# Substitutions in an antibody Fv directed at vitellogenin-1

The starting design was an antibody Fv that could not be placed with confidence anywhere on its target, a segment of vitellogenin-1 (vit-1) from Caenorhabditis elegans. All structures and effects on binding described here were computed, and none was tested by experiment.

Target sequence: SVCKVQKNQIRTFDDVLYNTPLTTCYSLIAKDCSEEPTFAVLSKKTEKNSEEMIIKVIRGEQEIVAQLQNEEIRVKVDGKKILSEDYSAHQIERLGESDIVIELPEGEVRFDGYTIKTQLPSYSRKNQLCGLCGNNDDESTNEFYTSDNTETKDIEEFHRSYLLKNEECE

Starting design: VH: EVQLVQSGAEVKKPGSSVKVSCKASGGTFSNYAISWVRQAPGQGLEWMGVIIPILGTANYAQKFQGRVTITADESTSTAYMELSSLRSEDTAVYYCARGKYRGSYFDYWGQGTLVTVSS VL: NFMLTQPHSVSESPGKTVTISCTRSSGSIASYYVQWYQQRPGSAPTTVIYEDNQRPSGVPDRFSGSIDSSSNSASLTISGLKTEDEADYYCQSYDSSTHWVVFGGGTKLTVL

This is the structural model for those sequences.
Amino acid sequence: SVCKVQKNQIRTFDDVLYNTPLTTCYSLIAKDCSEEPTFAVLSKKTEKNSEEMIIKVIRGEQEIVAQLQNEEIRVKVDGKKILSEDYSAHQIERLGESDIVIELPEGEVRFDGYTIKTQLPSYSRKNQLCGLCGNNDDESTNEFYTSDNTETKDIEEFHRSYLLKNEECE
Amino acid sequence: EVQLVQSGAEVKKPGSSVKVSCKASGGTFSNYAISWVRQAPGQGLEWMGVIIPILGTANYAQKFQGRVTITADESTSTAYMELSSLRSEDTAVYYCARGKYRGSYFDYWGQGTLVTVSS
Amino acid sequence: NFMLTQPHSVSESPGKTVTISCTRSSGSIASYYVQWYQQRPGSAPTTVIYEDNQRPSGVPDRFSGSIDSSSNSASLTISGLKTEDEADYYCQSYDSSTHWVVFGGGTKLTVL
Repeated sequence: SVCKVQKNQIRTFDDVLYNTPLTTCYSLIAKDCSEEPTFAVLSKKTEKNSEEMIIKVIRGEQEIVAQLQNEEIRVKVDGKKILSEDYSAHQIERLGESDIVIELPEGEVRFDGYTIKTQLPSYSRKNQLCGLCGNNDDESTNEFYTSDNTETKDIEEFHRSYLLKNEECE
Repeated sequence: EVQLVQSGAEVKKPGSSVKVSCKASGGTFSNYAISWVRQAPGQGLEWMGVIIPILGTANYAQKFQGRVTITADESTSTAYMELSSLRSEDTAVYYCARGKYRGSYFDYWGQGTLVTVSS
Repeated sequence: NFMLTQPHSVSESPGKTVTISCTRSSGSIASYYVQWYQQRPGSAPTTVIYEDNQRPSGVPDRFSGSIDSSSNSASLTISGLKTEDEADYYCQSYDSSTHWVVFGGGTKLTVL
């Protein structure tokens, strides 16, 4: 199953397409919401009217932040910029100047500054995922569960429940 | 304006436990790292541990492993530190501190909570 | 497991320059960022330098930070020393292999 975020749209793990008004605040894209969470994928826009994004992947004990700078992906691990020759030591693969893959415990995230693809095995973490990518339950019915696990048909309520507002973003 | 507001001072007997709260006012901590740091009278700063609320995971300094539990409630933007099996040497001011990520500097500190352990 | 060693105290006259050192016992000082905190009596610490040499908004430019890889140390330098700079100063670093935050022992700055 693949969740794709690009051009102000999300196609969920369950193949539901909807508009996502990502902001300069991080939003939770996909998270392991089991009793022992292993990863979270977050994203924000670089600027209010840009399609360019910054991705944050929390993977066990590490925080990985990546963004496109000067047509090249820049990666920080736990706040420290790392060079592309060190990517493999952090389970990151460089596919091109502006394209990387970040390993997850049972999947991967591909990112090029404009598109986020989160890929998980079809049997992995069903009904234990949360975030804007949905719960990966193989149902394309109403999939909108807020961060407190309340079903809603209000897309704005759904988006807002995964938005991480703070004093530095809007 | 972000403030970290901690619970009030406490007096405890040896062998008991204390739970100190830290609430973010005017901000959030769900996408931040929240650390607990203590300072015994006349002594330096001692890091106790950290929580990453978005995952709900905590990591503790070896000295406190087994005695400290750090938790967070994202719905109330409140973090907690519980220290058990208190001894007189645990008398200290306990601070919470927020950082943007695990290795970052602390951009906001709580006012401190004095915990006094006396028989 | 590493330690950050600071002098216990330093003193200097108003208008002069003081430097407070912070030496890392194992691993490279350059591998992780160093922060510096100021703590006045009865108050919570505040950040004066972050990420080796950056100043938060509101911190005067007479505060500066530096890294010396050859001595495996960081330094906080305060020029144009003022009586209000009298405080305790702590360095802090991090080790991603242990995920621990480590503070230096602290330095009492006296302005005479």

Residues were numbered sequentially along each chain, without an antibody numbering scheme, and those of the binder are labeled heavy or light. Each candidate was built on and compared with the current lead, initially the starting design.

## 1. Heavy N31R + heavy L55F

Heavy N31R + heavy L55F was predicted to leave binding as poor as before. The substitutions put a long, positively charged side chain in CDR-H1 and an aromatic ring in CDR-H2, but the Fv still had no reliable placement from which to read contacts. The starting design remained the current lead.

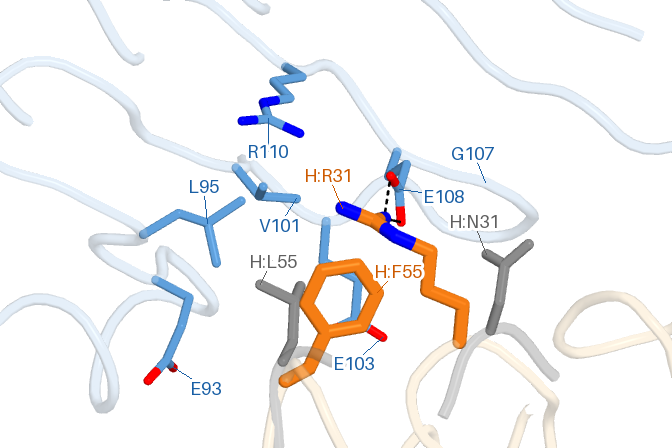
Heavy L55F and heavy N31R near target E93, L95, E108 and R110, with the old binder laid onto the new pose, old side chains in gray, new ones in orange and target residues in blue. Each close-up shows one of several predicted models, with close polar atoms joined by dashes; the text goes by what most predictions agree on, which may be fewer bonds.

## 2. Heavy T28P + light Y32H

Heavy T28P + light Y32H was predicted to improve binding greatly. The Fv now adopted a defined pose, with heavy P28 in CDR-H1 resting against target N166. In CDR-L1, light H32 hydrogen-bonded to the backbone of target D78 and lay against target K80. The compact imidazole may have fitted this loop better than tyrosine, although neither substitution was tested alone. Both were carried forward.

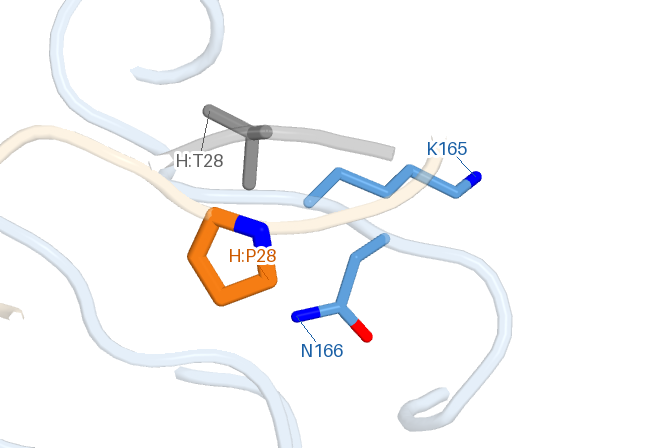
Heavy T28P beside target K165 and N166.

## 3. Heavy P28T + heavy L55W + light H32Y

The combination heavy P28T + heavy L55W + light H32Y was predicted to impair binding severely and was discarded. In the current lead, heavy L55 had nestled among target P37, T38, F39, A40 and I58, a largely nonpolar patch. The candidate, which amounted to the starting design plus a tryptophan, had no dependable pose. The reversions could have accounted for that, so it showed only that tryptophan did not rescue the starting design.

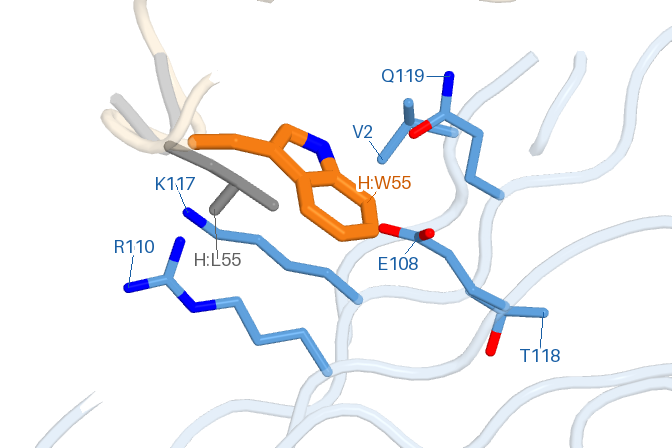
Heavy L55W near target E108, R110, K117 and Q119, with the old binder laid onto the new pose.

## 4. Heavy N31R + heavy Y101W + heavy S104K + light H99K

Together, heavy N31R + heavy Y101W + heavy S104K + light H99K were predicted to impair binding sharply, and none was kept. Heavy N31 had contacted target L42 and L164 and made a backbone hydrogen bond to target K56, while heavy Y101 lay against target K56, V65 and G79. Heavy S104 had grazed target D78, and light H99 had rested on target E61 and hydrogen-bonded to its backbone.

No trustworthy pose remained. Added positive charge near target K56 or the bulk of tryptophan might have been responsible, but the effects could not be separated.

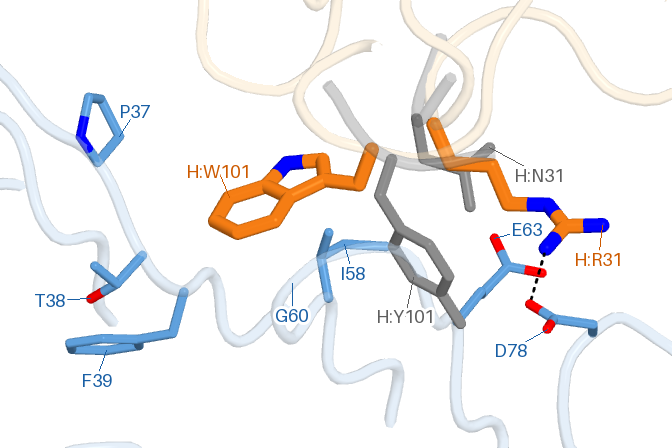
Heavy Y101W and heavy N31R with target P37, F39, I58, E63 and D78, the old binder laid onto the new pose.

## 5. Heavy G27T + heavy N59L + light H32Y

Heavy G27T + heavy N59L + light H32Y was predicted to impair binding greatly, leaving the current lead in place. Heavy G27 and heavy N59 had only brushed target N166 and E61, respectively, whereas light H32 had engaged target D78 and K80. The defined pose was lost even with heavy P28 present. This cast suspicion on tyrosine at light 32, although removing a flexible glycine could also have mattered.

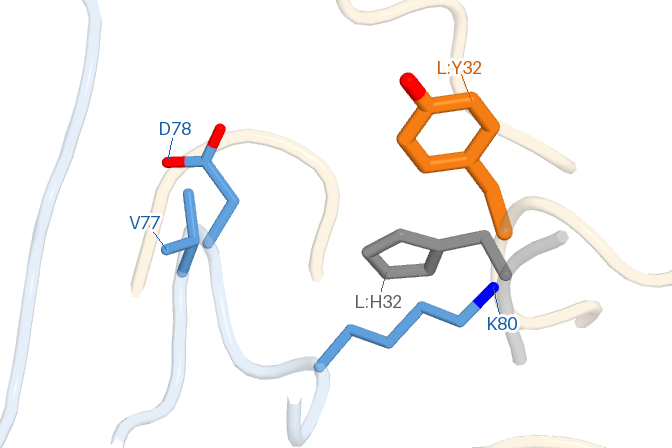
Light H32Y beside target V77, D78 and K80.

## 6. Heavy P28T + heavy L55F + heavy T57K + light H32N

Heavy P28T + heavy L55F + heavy T57K + light H32N was predicted to improve binding by a wide margin and became the current lead. Heavy F55 sat against target P37, T38, F39 and I58, while heavy T28 kept the contact with target N166. Heavy K57 was peripheral, like the threonine before it. Light N32 lost the hydrogen bond to target D78 and only skimmed target K80.

Elsewhere, heavy S30 met target L164, heavy Y32 hydrogen-bonded to target E168, and heavy I54 traded packing against target K31 and A40 for L28. Heavy E1 lost its backbone hydrogen bond to target E167. The phenyl ring plausibly filled the nonpolar patch better than leucine, but its contribution was not isolated, and it had not sufficed in candidate 1.

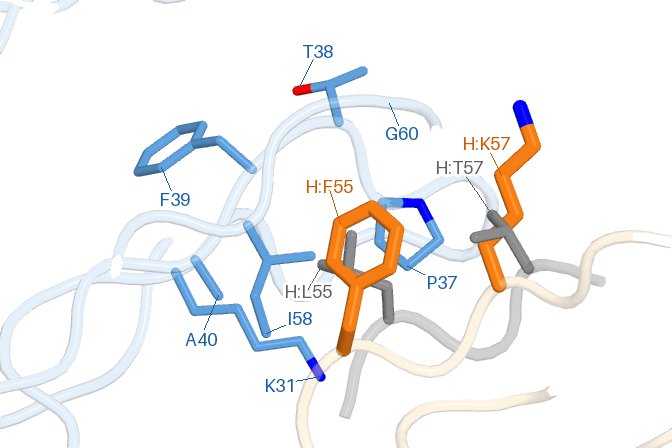
Heavy L55F and heavy T57K with target K31, P37, T38, F39 and I58.

## 7. Heavy K57T + heavy K100R

The pair heavy K57T + heavy K100R was predicted to impair binding severely and was rejected. Both lysines had been marginal, heavy K57 near target P37 and heavy K100 near target K56 and E63, yet the Fv could no longer be placed reliably. Such slight contacts did not explain the loss.

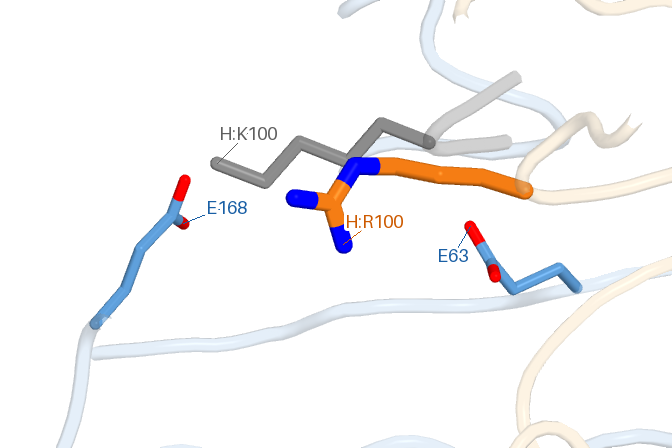
Heavy K100R with target E63 and E168.

## 8. Heavy N31D + light Q54E

Heavy N31D + light Q54E was predicted to impair binding, though with some uncertainty, and was not adopted. Heavy D31 preserved the backbone hydrogen bond to target K56 and the contact with target L164, and added a hydrogen bond to target N166. Light 54 made no persistent contact in either form. Extra negative charge may have been unfavorable near an acidic surface, but the contacts themselves offered no explanation.

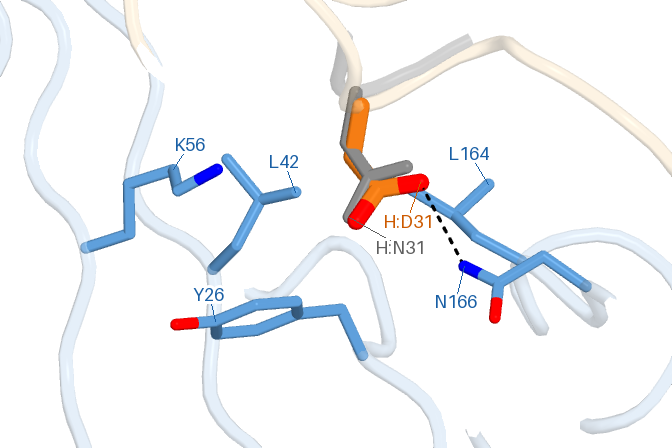
Heavy N31D among target Y26, L42, K56, L164 and N166.

## 9. Heavy G99A

Heavy G99A was predicted to improve binding and was carried forward. Neither glycine nor alanine at this CDR-H3 position touched the target consistently. Elsewhere, heavy T28 gained a hydrogen bond to target N166, heavy F55 reached target G60 and light H99 reached target Q62, while heavy Y32 lost its bond to target E168. Because alanine restricts backbone motion, it may have acted indirectly by steadying the loop.

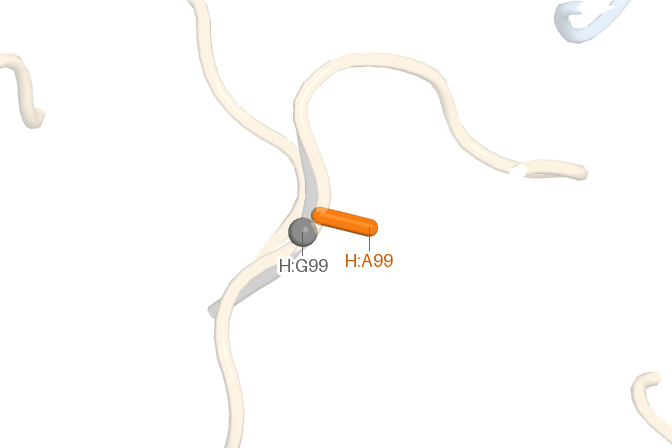
Heavy G99A, with no target residue close enough to be drawn.

## 10. Heavy K57T + light N32H

With heavy K57T + light N32H, predicted binding was about the same, and the current lead stood. Light H32 restored the hydrogen bond to the target D78 backbone and the packing against target K80, while heavy T57 only grazed target P37. The heavy N-terminus gained contacts with target E167, but others with target E61, K76 and N166 lapsed. Histidine and asparagine thus both appeared acceptable at light 32.

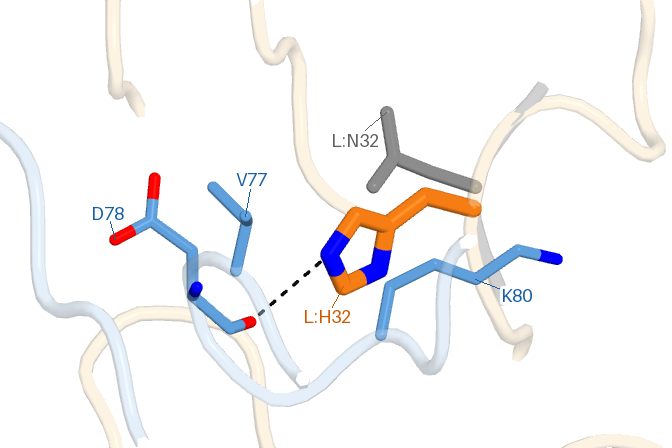
Light N32H beside target V77, D78 and K80.

## 11. Heavy K57T + light W100I

Heavy K57T + light W100I had little predicted effect on binding and was not retained. Where heavy K57 had brushed target E36 and P37, threonine hydrogen-bonded to the P37 backbone. Light 100 had no lasting target contact as either residue. The repeated tolerance of heavy T57 suggested that heavy K100R had caused the loss in candidate 7, although that design also lacked heavy A99.

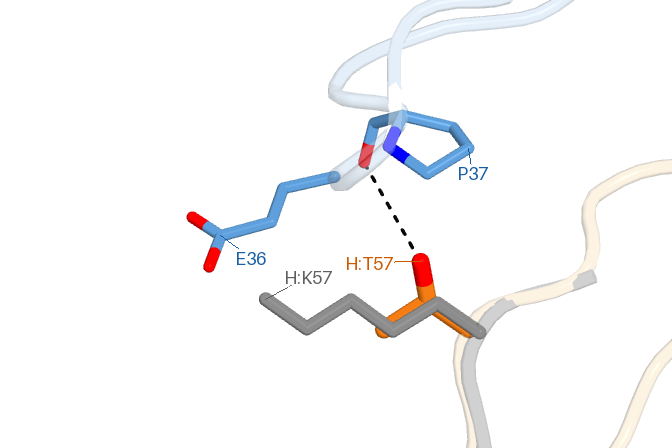
Heavy K57T beside target E36 and P37.

## 12. Heavy N31D

Heavy N31D alone was predicted to leave binding essentially unchanged, so asparagine was kept. Aspartate maintained the existing contacts with target K56 and L164 and added a salt bridge to the lysine. The cost of stripping water from the charges may have offset their attraction. In hindsight, the probable loss in candidate 8 may have reflected light Q54E or the different background.

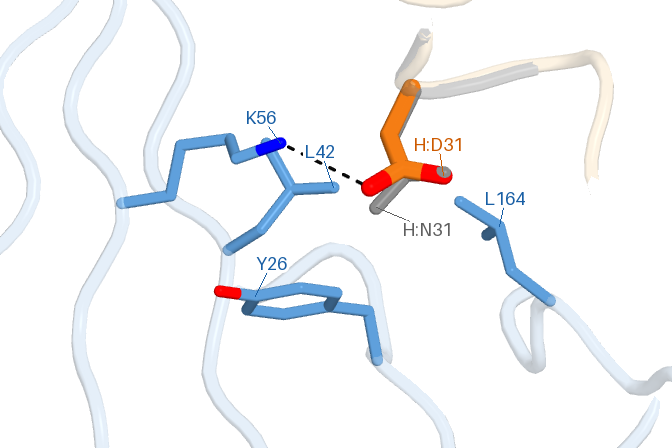
Heavy N31D among target Y26, L42, K56 and L164.

## 13. Heavy K57T + heavy A58P

Heavy K57T + heavy A58P was predicted neither to improve nor to impair binding appreciably, and was set aside. Heavy T57 again hydrogen-bonded to the target P37 backbone, and heavy 58 made no stable contact before or after. The backbone hydrogen bond between heavy F55 and target K31 was among the contacts lost, perhaps because proline shifted CDR-H2.

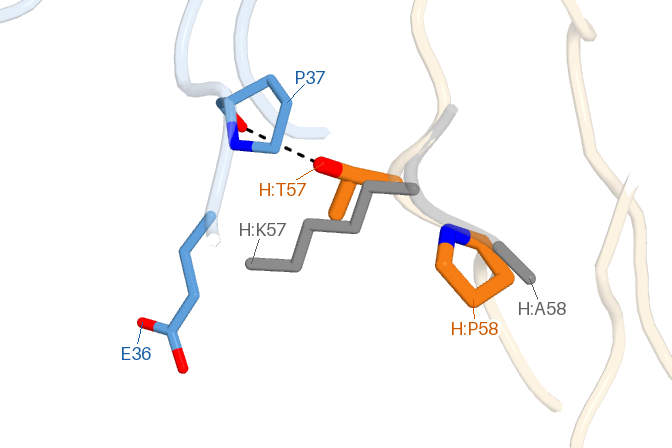
Heavy K57T and heavy A58P near target E36 and P37.

## 14. Heavy I52R

Heavy I52R was predicted to impair binding drastically and was rejected. Isoleucine had packed against target I58 and E63, and with arginine no credible pose remained. Despite the nearby glutamate, this position probably needed a compact nonpolar side chain and could not accommodate a long, charged one.

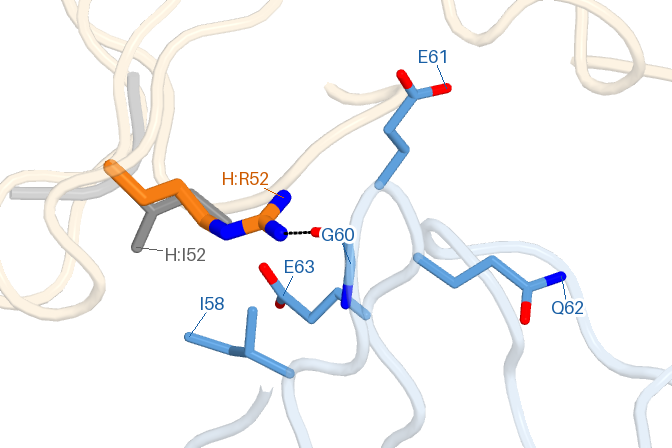
Heavy I52R with target I58, G60, E61, Q62 and E63.

## The final design and the preferences of the target

Candidate 9 was the best overall, with a confidently modeled interface and far better predicted binding than the start. It differed from the starting design by heavy L55F + heavy T57K + heavy G99A + light Y32N.

Final design: VH: EVQLVQSGAEVKKPGSSVKVSCKASGGTFSNYAISWVRQAPGQGLEWMGVIIPIFGKANYAQKFQGRVTITADESTSTAYMELSSLRSEDTAVYYCARAKYRGSYFDYWGQGTLVTVSS VL: NFMLTQPHSVSESPGKTVTISCTRSSGSIASNYVQWYQQRPGSAPTTVIYEDNQRPSGVPDRFSGSIDSSSNSASLTISGLKTEDEADYYCQSYDSSTHWVVFGGGTKLTVL

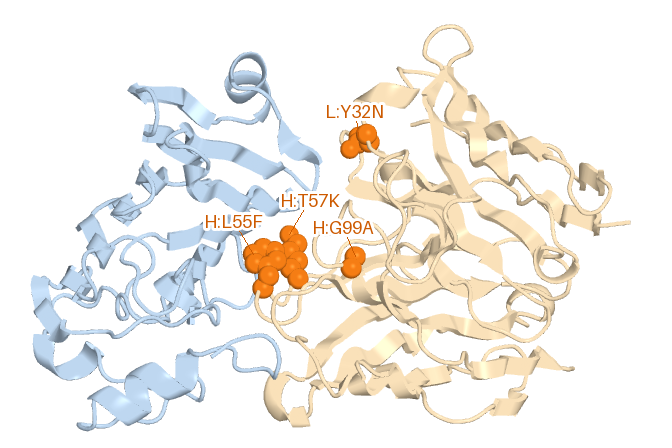
The whole final complex, with the target in pale blue, the binder in pale orange and side chains that differ from the start as orange spheres.

The predictions favored a hydrophobic CDR-H2, with heavy I52 against target I58, heavy I54 against target L28, L42 and L164, and heavy F55 on the patch around target P37, F39 and I58. In CDR-H3, the aromatic heavy Y101 covered target E63, V65, K76 and G79, and the basic heavy R102 lay among target E61, E63 and D78, although neither was varied alone. Alanine was preferred to glycine at heavy 99.

Polar side chains suited the rim. Heavy T28 hydrogen-bonded to target N166, heavy 31 accepted asparagine or aspartate beside target K56, and light 32 accepted asparagine or histidine beside target K80. Light Y33, Y94 and H99 engaged target K80, D78 and E61, respectively, while heavy 57 tolerated lysine or threonine.

The predictions most clearly disfavored arginine at heavy 52. Tyrosine at light 32 and arginine at heavy 31 or heavy 100 were also suspect, though never tested alone. Overall, they favored preserving nonpolar packing over adding peripheral hydrogen bonds or salt bridges.